# Designing a minibinder against an archaeal Roadblock/LAMTOR2 domain protein

The target is a Roadblock/LAMTOR2 domain-containing protein from Archaea.

Target sequence: MSELSAIRIALDELRKTEHVLDAALVSRGGMFIMGGTPKEVHRETFAAMSAIIFGAAETTSSELREHLVKVRVELAEQIVFLIGVGPKHLIAIITDLEADEEMIVQKSKGLIPKVELML

Starting minibinder sequence: SLEGMSKDELFRHLERNARDAARRYRISERLLQNVVRGLRKLLRAAPPREAARLAEFLAVATTDFFRRNPGQ

Predicted starting complex, target first:
């Protein structure tokens, strides 16, 4: 099984998780890699802004001498989670307000070995 | 300081800042255009009284992002 297929399969499993609306693999440089975003969302703009937000959070964490666990962007009816998956990538997960945050973090961390093999 | 600027003036400042940073850190035009699009949307959505402070943050965050990701 190619590692790109393994990453795609893991993303699809996350996208099928209850309360998850979509999930995208994004480079820390702001490039959309794979996965999906909701229909009304411009993927490339979403990827760029997600990486900017995540990078600002990493800068803050570094100043506090802490390791960033996740970024949670809470909107009126949705949450966007940004989670680092290796040194060059992050995953953006879009959920409703009832999503199981701990499960999402654990599933996202499962992507790290697959991403590191391919990317 | 960006206090007192209209949203249109704030956006022109953000775009100029992003383009200058992109040139400095050799950021692709495609990535720059997506960042500029996102900056415009965020600024447009902001309450008018919050727009200048948001723009100040976005300028710093954008420059830091390009600095950390040269050649993208």
């Amino acid at each position: 099984m190619s590692e790109l297929s393994a990453i795609r399969i893991a993303l699809d499993e996350l996208r099928k998780t209850e309360h998850v609306l979509d999930a995208a693999l994004v480079s820390r440089g702001g490039m959309f890699i794979m996965g999906g975003t909701p229909k009304e969302v411009h993927r490339e703009t979403f990827a760029a802004m997600s990486a900017i937000i995540f990078g600002a959070a990493e800068t803050t964490s570094s100043e506090l001498r802490e390791h960033l666990v996740k970024v949670r962007v809470e909107l009126a009816e949705q949450i966007v989670f940004l989670i680092g998956v290796g040194p060059k990538h992050l995953i953006a997960i879009i959920t409703d307000l009832e999503a199981d945050e701990e499960m999402i973090v654990q599933k996202s961390k499962g992507l790290i070995p697959k991403v590191e093999l391919m990317l | 300081s960006l206090e007192g600027m209209s949203k249109d003036e704030l956006f022109r400042h953000l775009e100029r800042n992003a383009r200058d940073a992109a040139r400095r850190y050799r950021i692709s035009e495609r990535l720059l255009q997506n960042v500029v699009r996102g900056l415009r949307k965020l600024l447009r959505a902001a309450p008018p009284r919050e727009a200048a402070r948001l723009a100040e943050f976005l300028a710093v965050a954008t420059t830091d992002f390009f600095r950390r990701n040269p050649g993208q």

All structures and binding outcomes described here were predicted by computer, and none was measured in an experiment.

1. The first variant, T62V, was expected to leave affinity about the same. Thr62, in the binder's third helix, only grazed the target's Ile52. Valine has nearly the same shape, with a methyl group in place of the hydroxyl, and its contact was just as light. The starting sequence remained the working design.

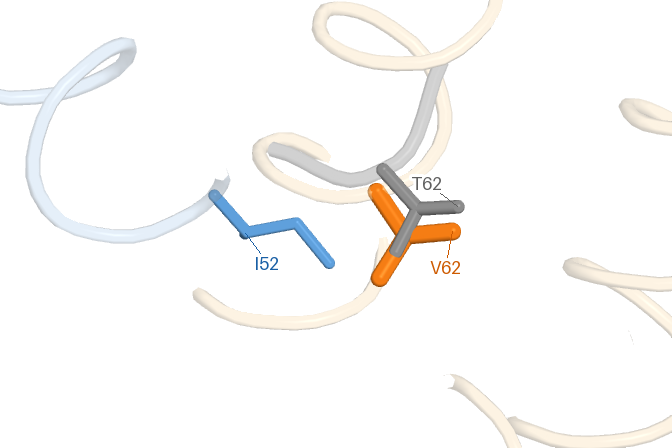
T62V beside the target's Ile52, with the old side chain in gray, the new one in orange and target residues in blue. The close-ups each come from a single predicted structure, whose polar contacts are dashed; the text follows the consensus of the predictions, so the two can differ.

2. L31V was expected to reduce affinity. Leu31, in the binder's second helix, lay lightly against the target's Gly29 and Ala48. Valine is shorter and less favorable in a helix, either of which might have mattered, but the complex could not be modelled reliably enough to show a cause. Leucine was kept.

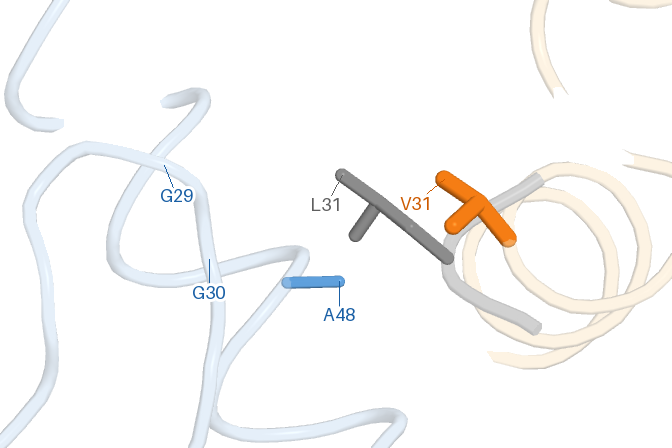
L31V with the target's Gly29, Gly30 and Ala48.

3. The mutation N34K was also expected to hurt binding. Asn34, in the second helix, rested against the target's Glu44 and Thr45 and hydrogen-bonded to both, including the backbone of Thr45. A lysine might seem a natural partner for the glutamate, but the variant's placement on the target was too uncertain to reveal its contacts. It was dropped.

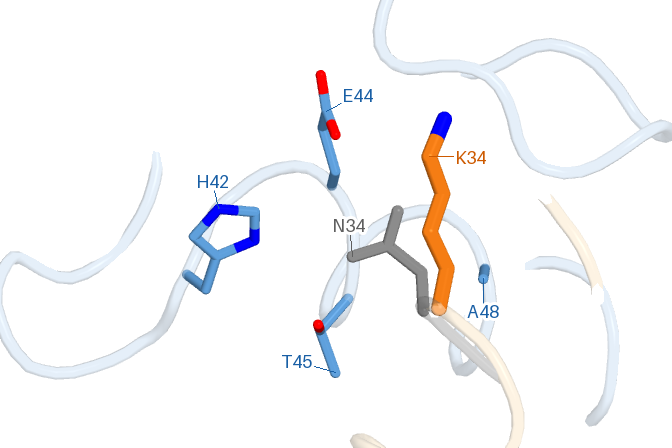
N34K with the target's His42, Glu44, Thr45 and Ala48.

4. With K41Q, affinity was expected to improve. Lys41, in the second helix, had no consistent partner on the target, whereas glutamine brushed Thr45. So faint a contact hardly explains the gain, although removing a positive charge from an arginine-rich helix may have contributed. This variant became the working design.

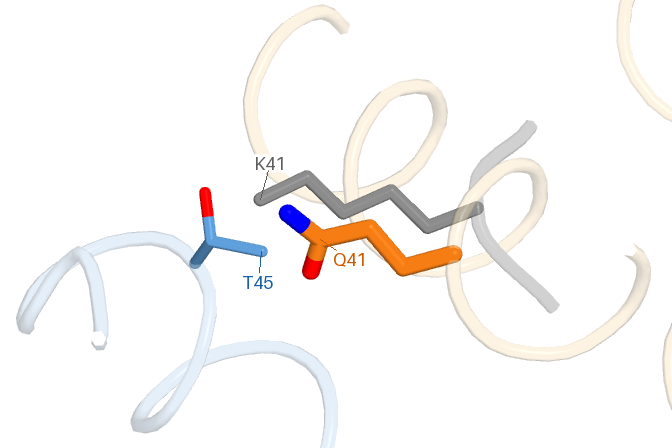
K41Q near the target's Thr45.

5. T62G was expected to weaken binding. Threonine and glycine both made only marginal contact with the target's Ile52, so the interface offered little explanation. Glycine makes the backbone more flexible and may have destabilized the binder's third helix. Thr62 stayed.

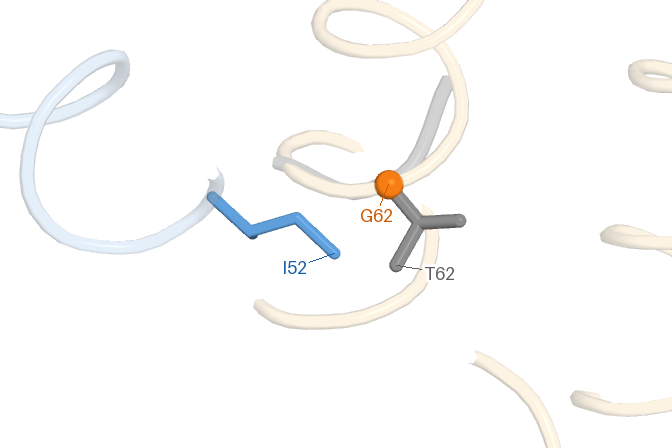
T62G next to the target's Ile52.

6. For F65L, the expected result was a large loss of affinity. Phe65, in the third helix, sat against the target's Gly29, Ala51 and Ile52, and leucine reached the same residues. Elsewhere, the binder's Leu31 gained contact with the target's Gly30 and Met31, and its Asn69 with Gly29, but its Asn34 lost both packing and hydrogen bonds with Thr45. The broad aromatic ring probably seated the binder in a way the smaller leucine could not. The mutation was rejected.

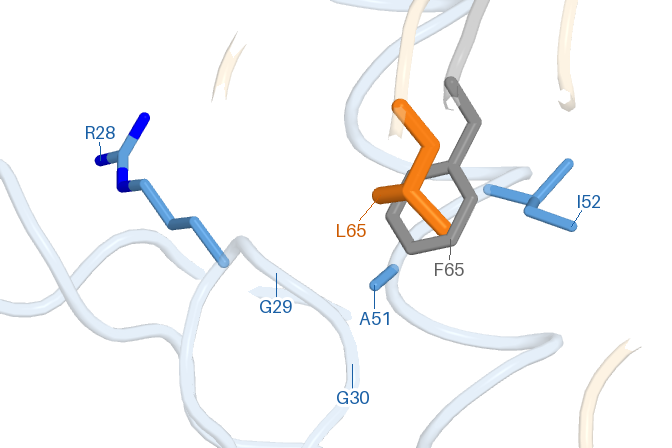
F65L with the target's Arg28, Gly29, Gly30, Ala51 and Ile52.

7. F57S was expected to hurt binding badly. Phe57, also in the third helix, covered Ala56 on a target helix, while serine made no lasting contact. Alanine's small side chain leaves room for a bulky nonpolar partner, and a short, polar serine presumably left that surface uncovered. Phenylalanine was retained.

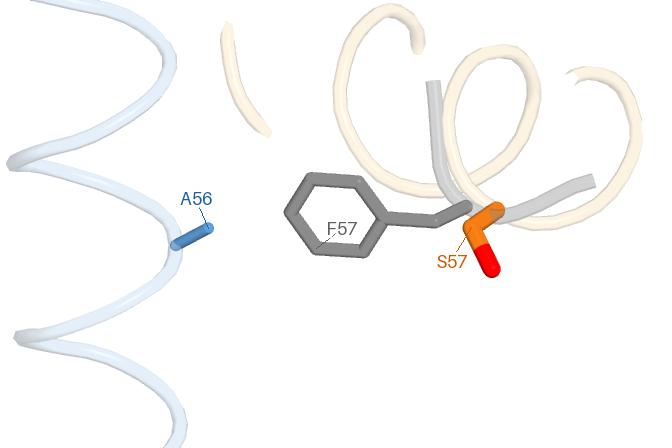
F57S opposite the target's Ala56.

8. Introducing L31K was expected to lower affinity. The binder's Leu31 had skimmed the target's Gly29, Gly30 and Ala48. Lysine formed a hydrogen bond to the backbone of Gly29, but the binder's Asn34 lost its hydrogen bonds to Thr45. The new bond apparently did not make up for the disturbance nearby, and the working design was unchanged.

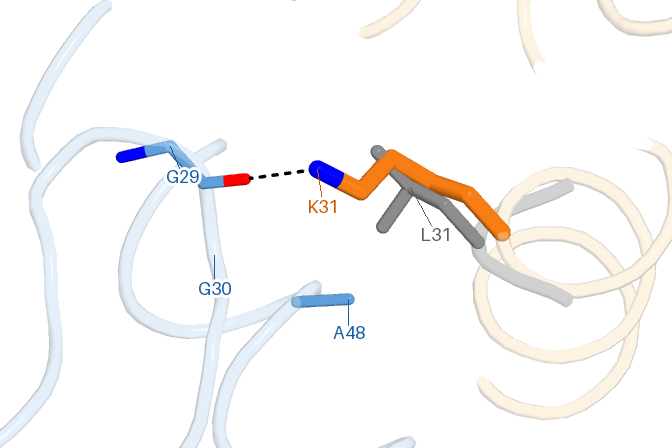
L31K with the target's Gly29, Gly30 and Ala48.

9. The variant L42V was expected to reduce affinity. Leu42, in the binder's second helix, just reached the target's Met49, as did valine. The contacts did not distinguish the two, though a shorter side chain plausibly filled less of the space beside this nonpolar residue. Valine was not adopted.

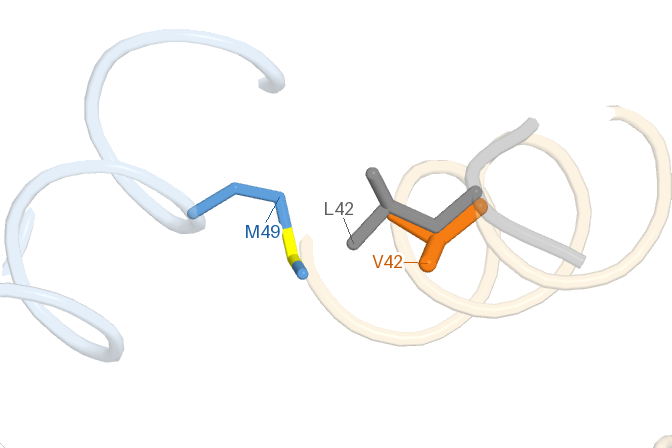
L42V beside the target's Met49.

10. V35A was expected to hurt affinity. Val35, in the second helix, was nestled against the target's Ile52, whereas alanine only brushed Ile52 and Ala48. The binder's Leu42 made firmer contact with Met49, but this seemingly did not compensate for the loss of nonpolar bulk over Ile52. Val35 remained.

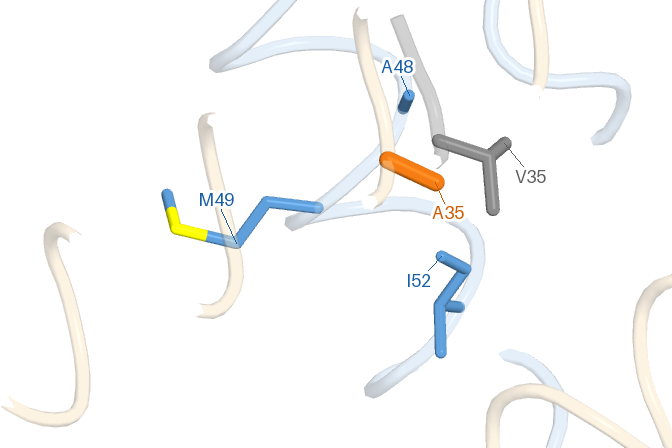
V35A with the target's Ala48, Met49 and Ile52.

11. R37Y was expected to reduce affinity sharply. Arg37, in the second helix, lay along the target's His42 and Thr45. Tyrosine kept those contacts and added a hydrogen bond to His42, while the binder's Asn34 lost its bond to the Thr45 backbone. These changes do not readily explain so large a drop. The rigid ring may have fitted less well than a flexible side chain, or the positive charge may have mattered. Arginine was kept.

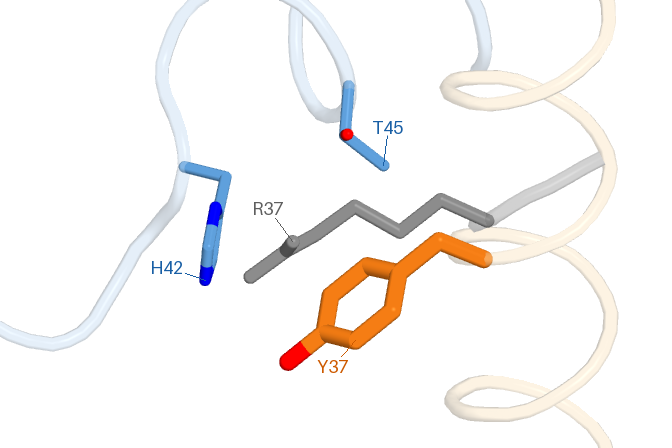
R37Y against the target's His42 and Thr45.

12. The mutation L42F was expected to enhance affinity. Where the binder's leucine had made only glancing contact with the target's Met49, phenylalanine pressed against both Met49 and Ile53. Together with the valine result, this suggested that the nonpolar patch had room for a larger side chain. Phe42 joined Gln41 in the working design.

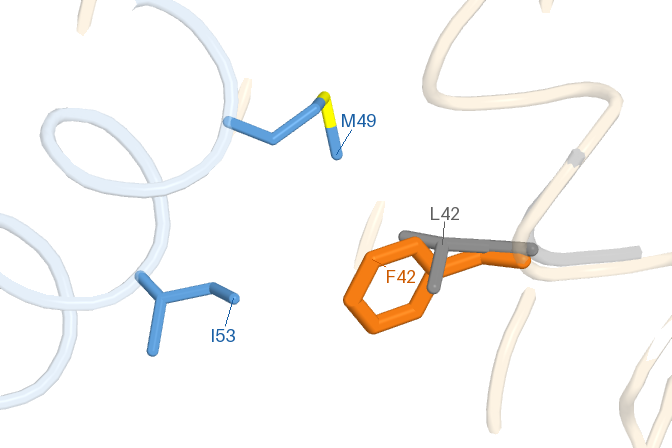
L42F with the target's Met49 and Ile53.

13. Combining L31I and N34P was expected to hurt binding severely. At binder position 31, light contact with the target's Gly29 and Ala48 became light contact with Gly29 and Met31. Pro34 still met the target's Glu44 but had none of asparagine's hydrogen bonds. The binder's Arg30 lost its salt bridge to Glu44 and gained contact with Met31. Proline tends to distort a helix, making it a plausible cause, but the two effects could not be separated. Neither mutation was kept.

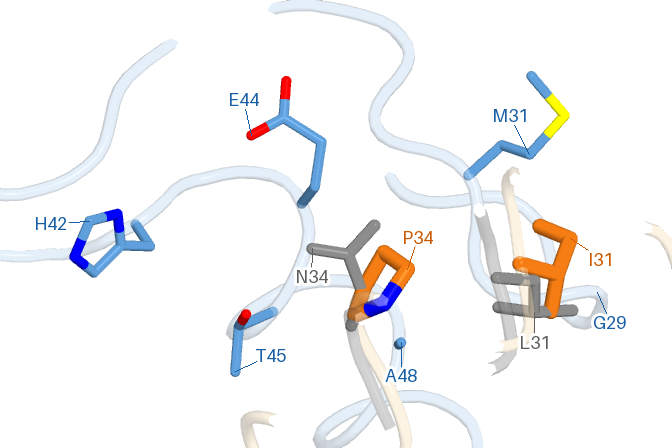
L31I and N34P with the target's Gly29, Met31, His42, Glu44, Thr45 and Ala48.

14. T62V, now made alongside Gln41 and Phe42, was expected to reduce affinity. Valine fitted more closely against the target's Ile52 than threonine had, but the binder's Asn34 lost its hydrogen bond to the Thr45 backbone. A local gain may thus have been outweighed by a loss on the neighboring helix. The working design kept threonine.

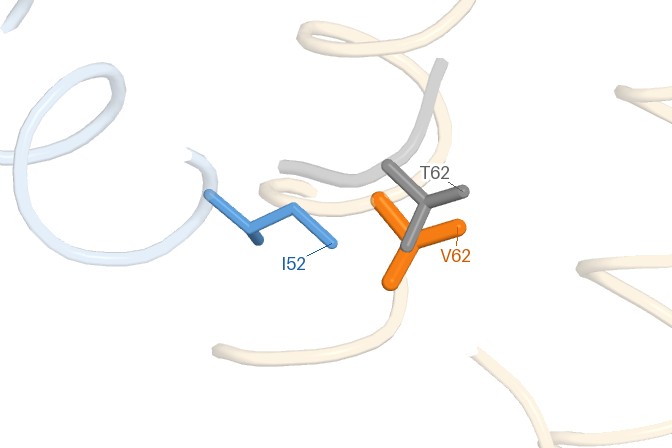
T62V alongside the target's Ile52.

15. The pair N34L and P47R was expected to help binding. Leu34 gave up asparagine's hydrogen bonds but stayed against the target's Glu44. Pro47, in the loop after the binder's second helix, had no regular contact with the target. Arginine there lay against Glu74 and Ala76 and formed a salt bridge with Glu74, on a target strand. The binder's Ala45 also gained contact with Leu75 and a backbone-to-backbone hydrogen bond with Ala76, while its Leu39 met Met49. The extended interface may well have offset the lost polar bonds, though neither mutation was tested alone. Both entered the working design.

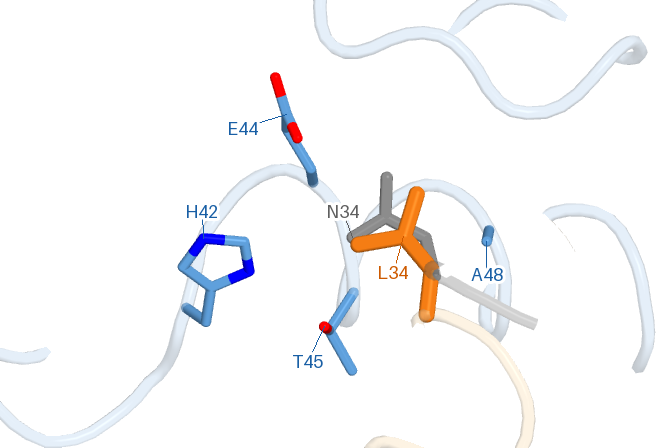
The N34L mutation with the target's His42, Glu44, Thr45 and Ala48.

16. With F42M, a steep fall in affinity was expected. In the working design, the binder's Phe42 contacted the target's Phe46, Met49 and Ile53, but methionine held only Met49. The binder's Ala45 also lost its packing with Leu75, and its Arg47 lost packing with Glu74. As leucine and valine had suggested, nonpolar character alone seemed insufficient here. The ring probably both filled the patch and steadied the adjacent contacts, and Phe42 stayed.

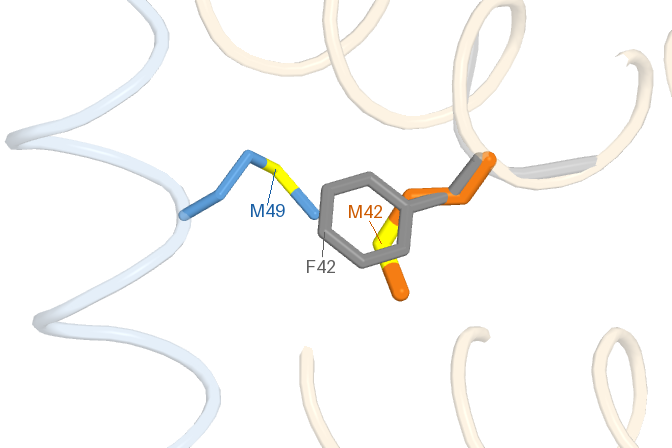
F42M beside the target's Met49, with the old binder laid onto the new pose.

17. T62V, made in the design carrying Leu34 and Arg47, was expected to enhance affinity. Valine again turned threonine's slight contact with the target's Ile52 into close nonpolar packing, this time with no loss elsewhere. The Asn34 hydrogen bond that had broken in variant 14 was no longer there to lose, which may explain the difference. The same mutation had been predicted to be neutral, harmful and helpful in different backgrounds, and here it was carried forward.

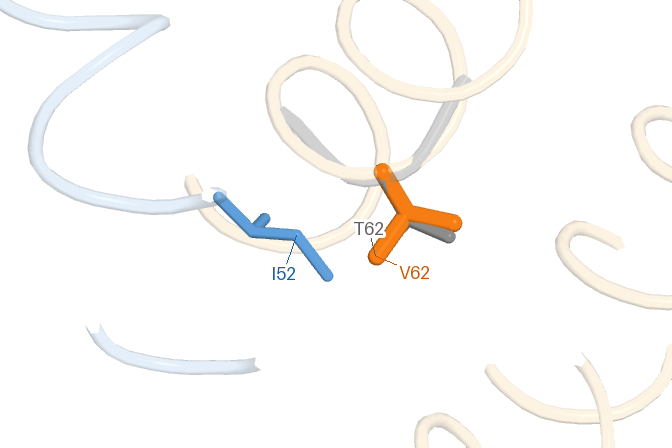
T62V and the target's Ile52.

The best design overall carried N34L, K41Q, L42F, P47R and T62V. It was expected to bind far better than the starting minibinder, and its interface was modelled with confidence.

Final sequence: SLEGMSKDELFRHLERNARDAARRYRISERLLQLVVRGLRQFLRAARPREAARLAEFLAVAVTDFFRRNPGQ

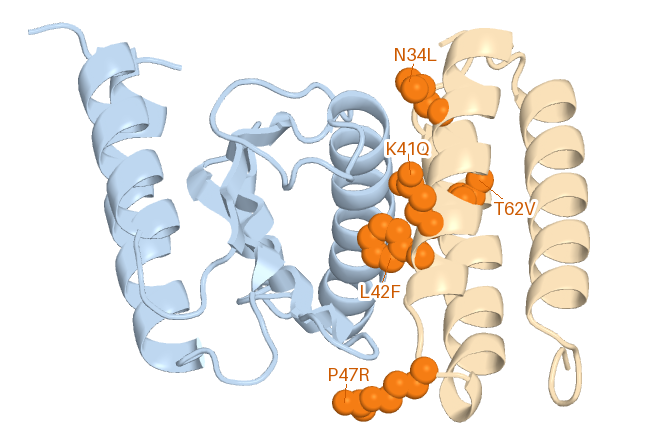
The whole final complex, with the target in pale blue, the binder in pale orange and side chains that differ from the start as orange spheres.

Against this target, the predictions favored close nonpolar coverage of the helical surface formed by Met49, Ala51, Ile52, Ile53 and Ala56. Phenylalanine was preferred at binder position 42 over Met49 and Ile53, at 57 over Ile53 and Ala56, and at 65 over Gly29, Ala51 and Ile52. The binder's Val35, Ala61 and Val62 surrounded Ile52, with Leu39 and Leu58 completing the patch, although valine at 62 was favored only in the design with Leu34 and Arg47.

Around that core, the favored design placed long, positive side chains at the edges: Arg30 paired with the target's Glu44, Arg37 lay on His42 and Thr45, and Arg47 paired with Glu74. The binder's Asp64 hydrogen-bonded to Thr59, and the backbone of its Ala45 to Ala76. Leucine was preferred at binder position 31 and glutamine at 41, while 34 accepted leucine when accompanied by Arg47.

The predictions argued against smaller side chains at binder positions 35, 42, 57 and 65, lysine at 31 or 34, tyrosine at 37, and glycine or probably proline within the contacting helices. They also gave no reason to favor a new hydrogen bond that came at the cost of existing contacts.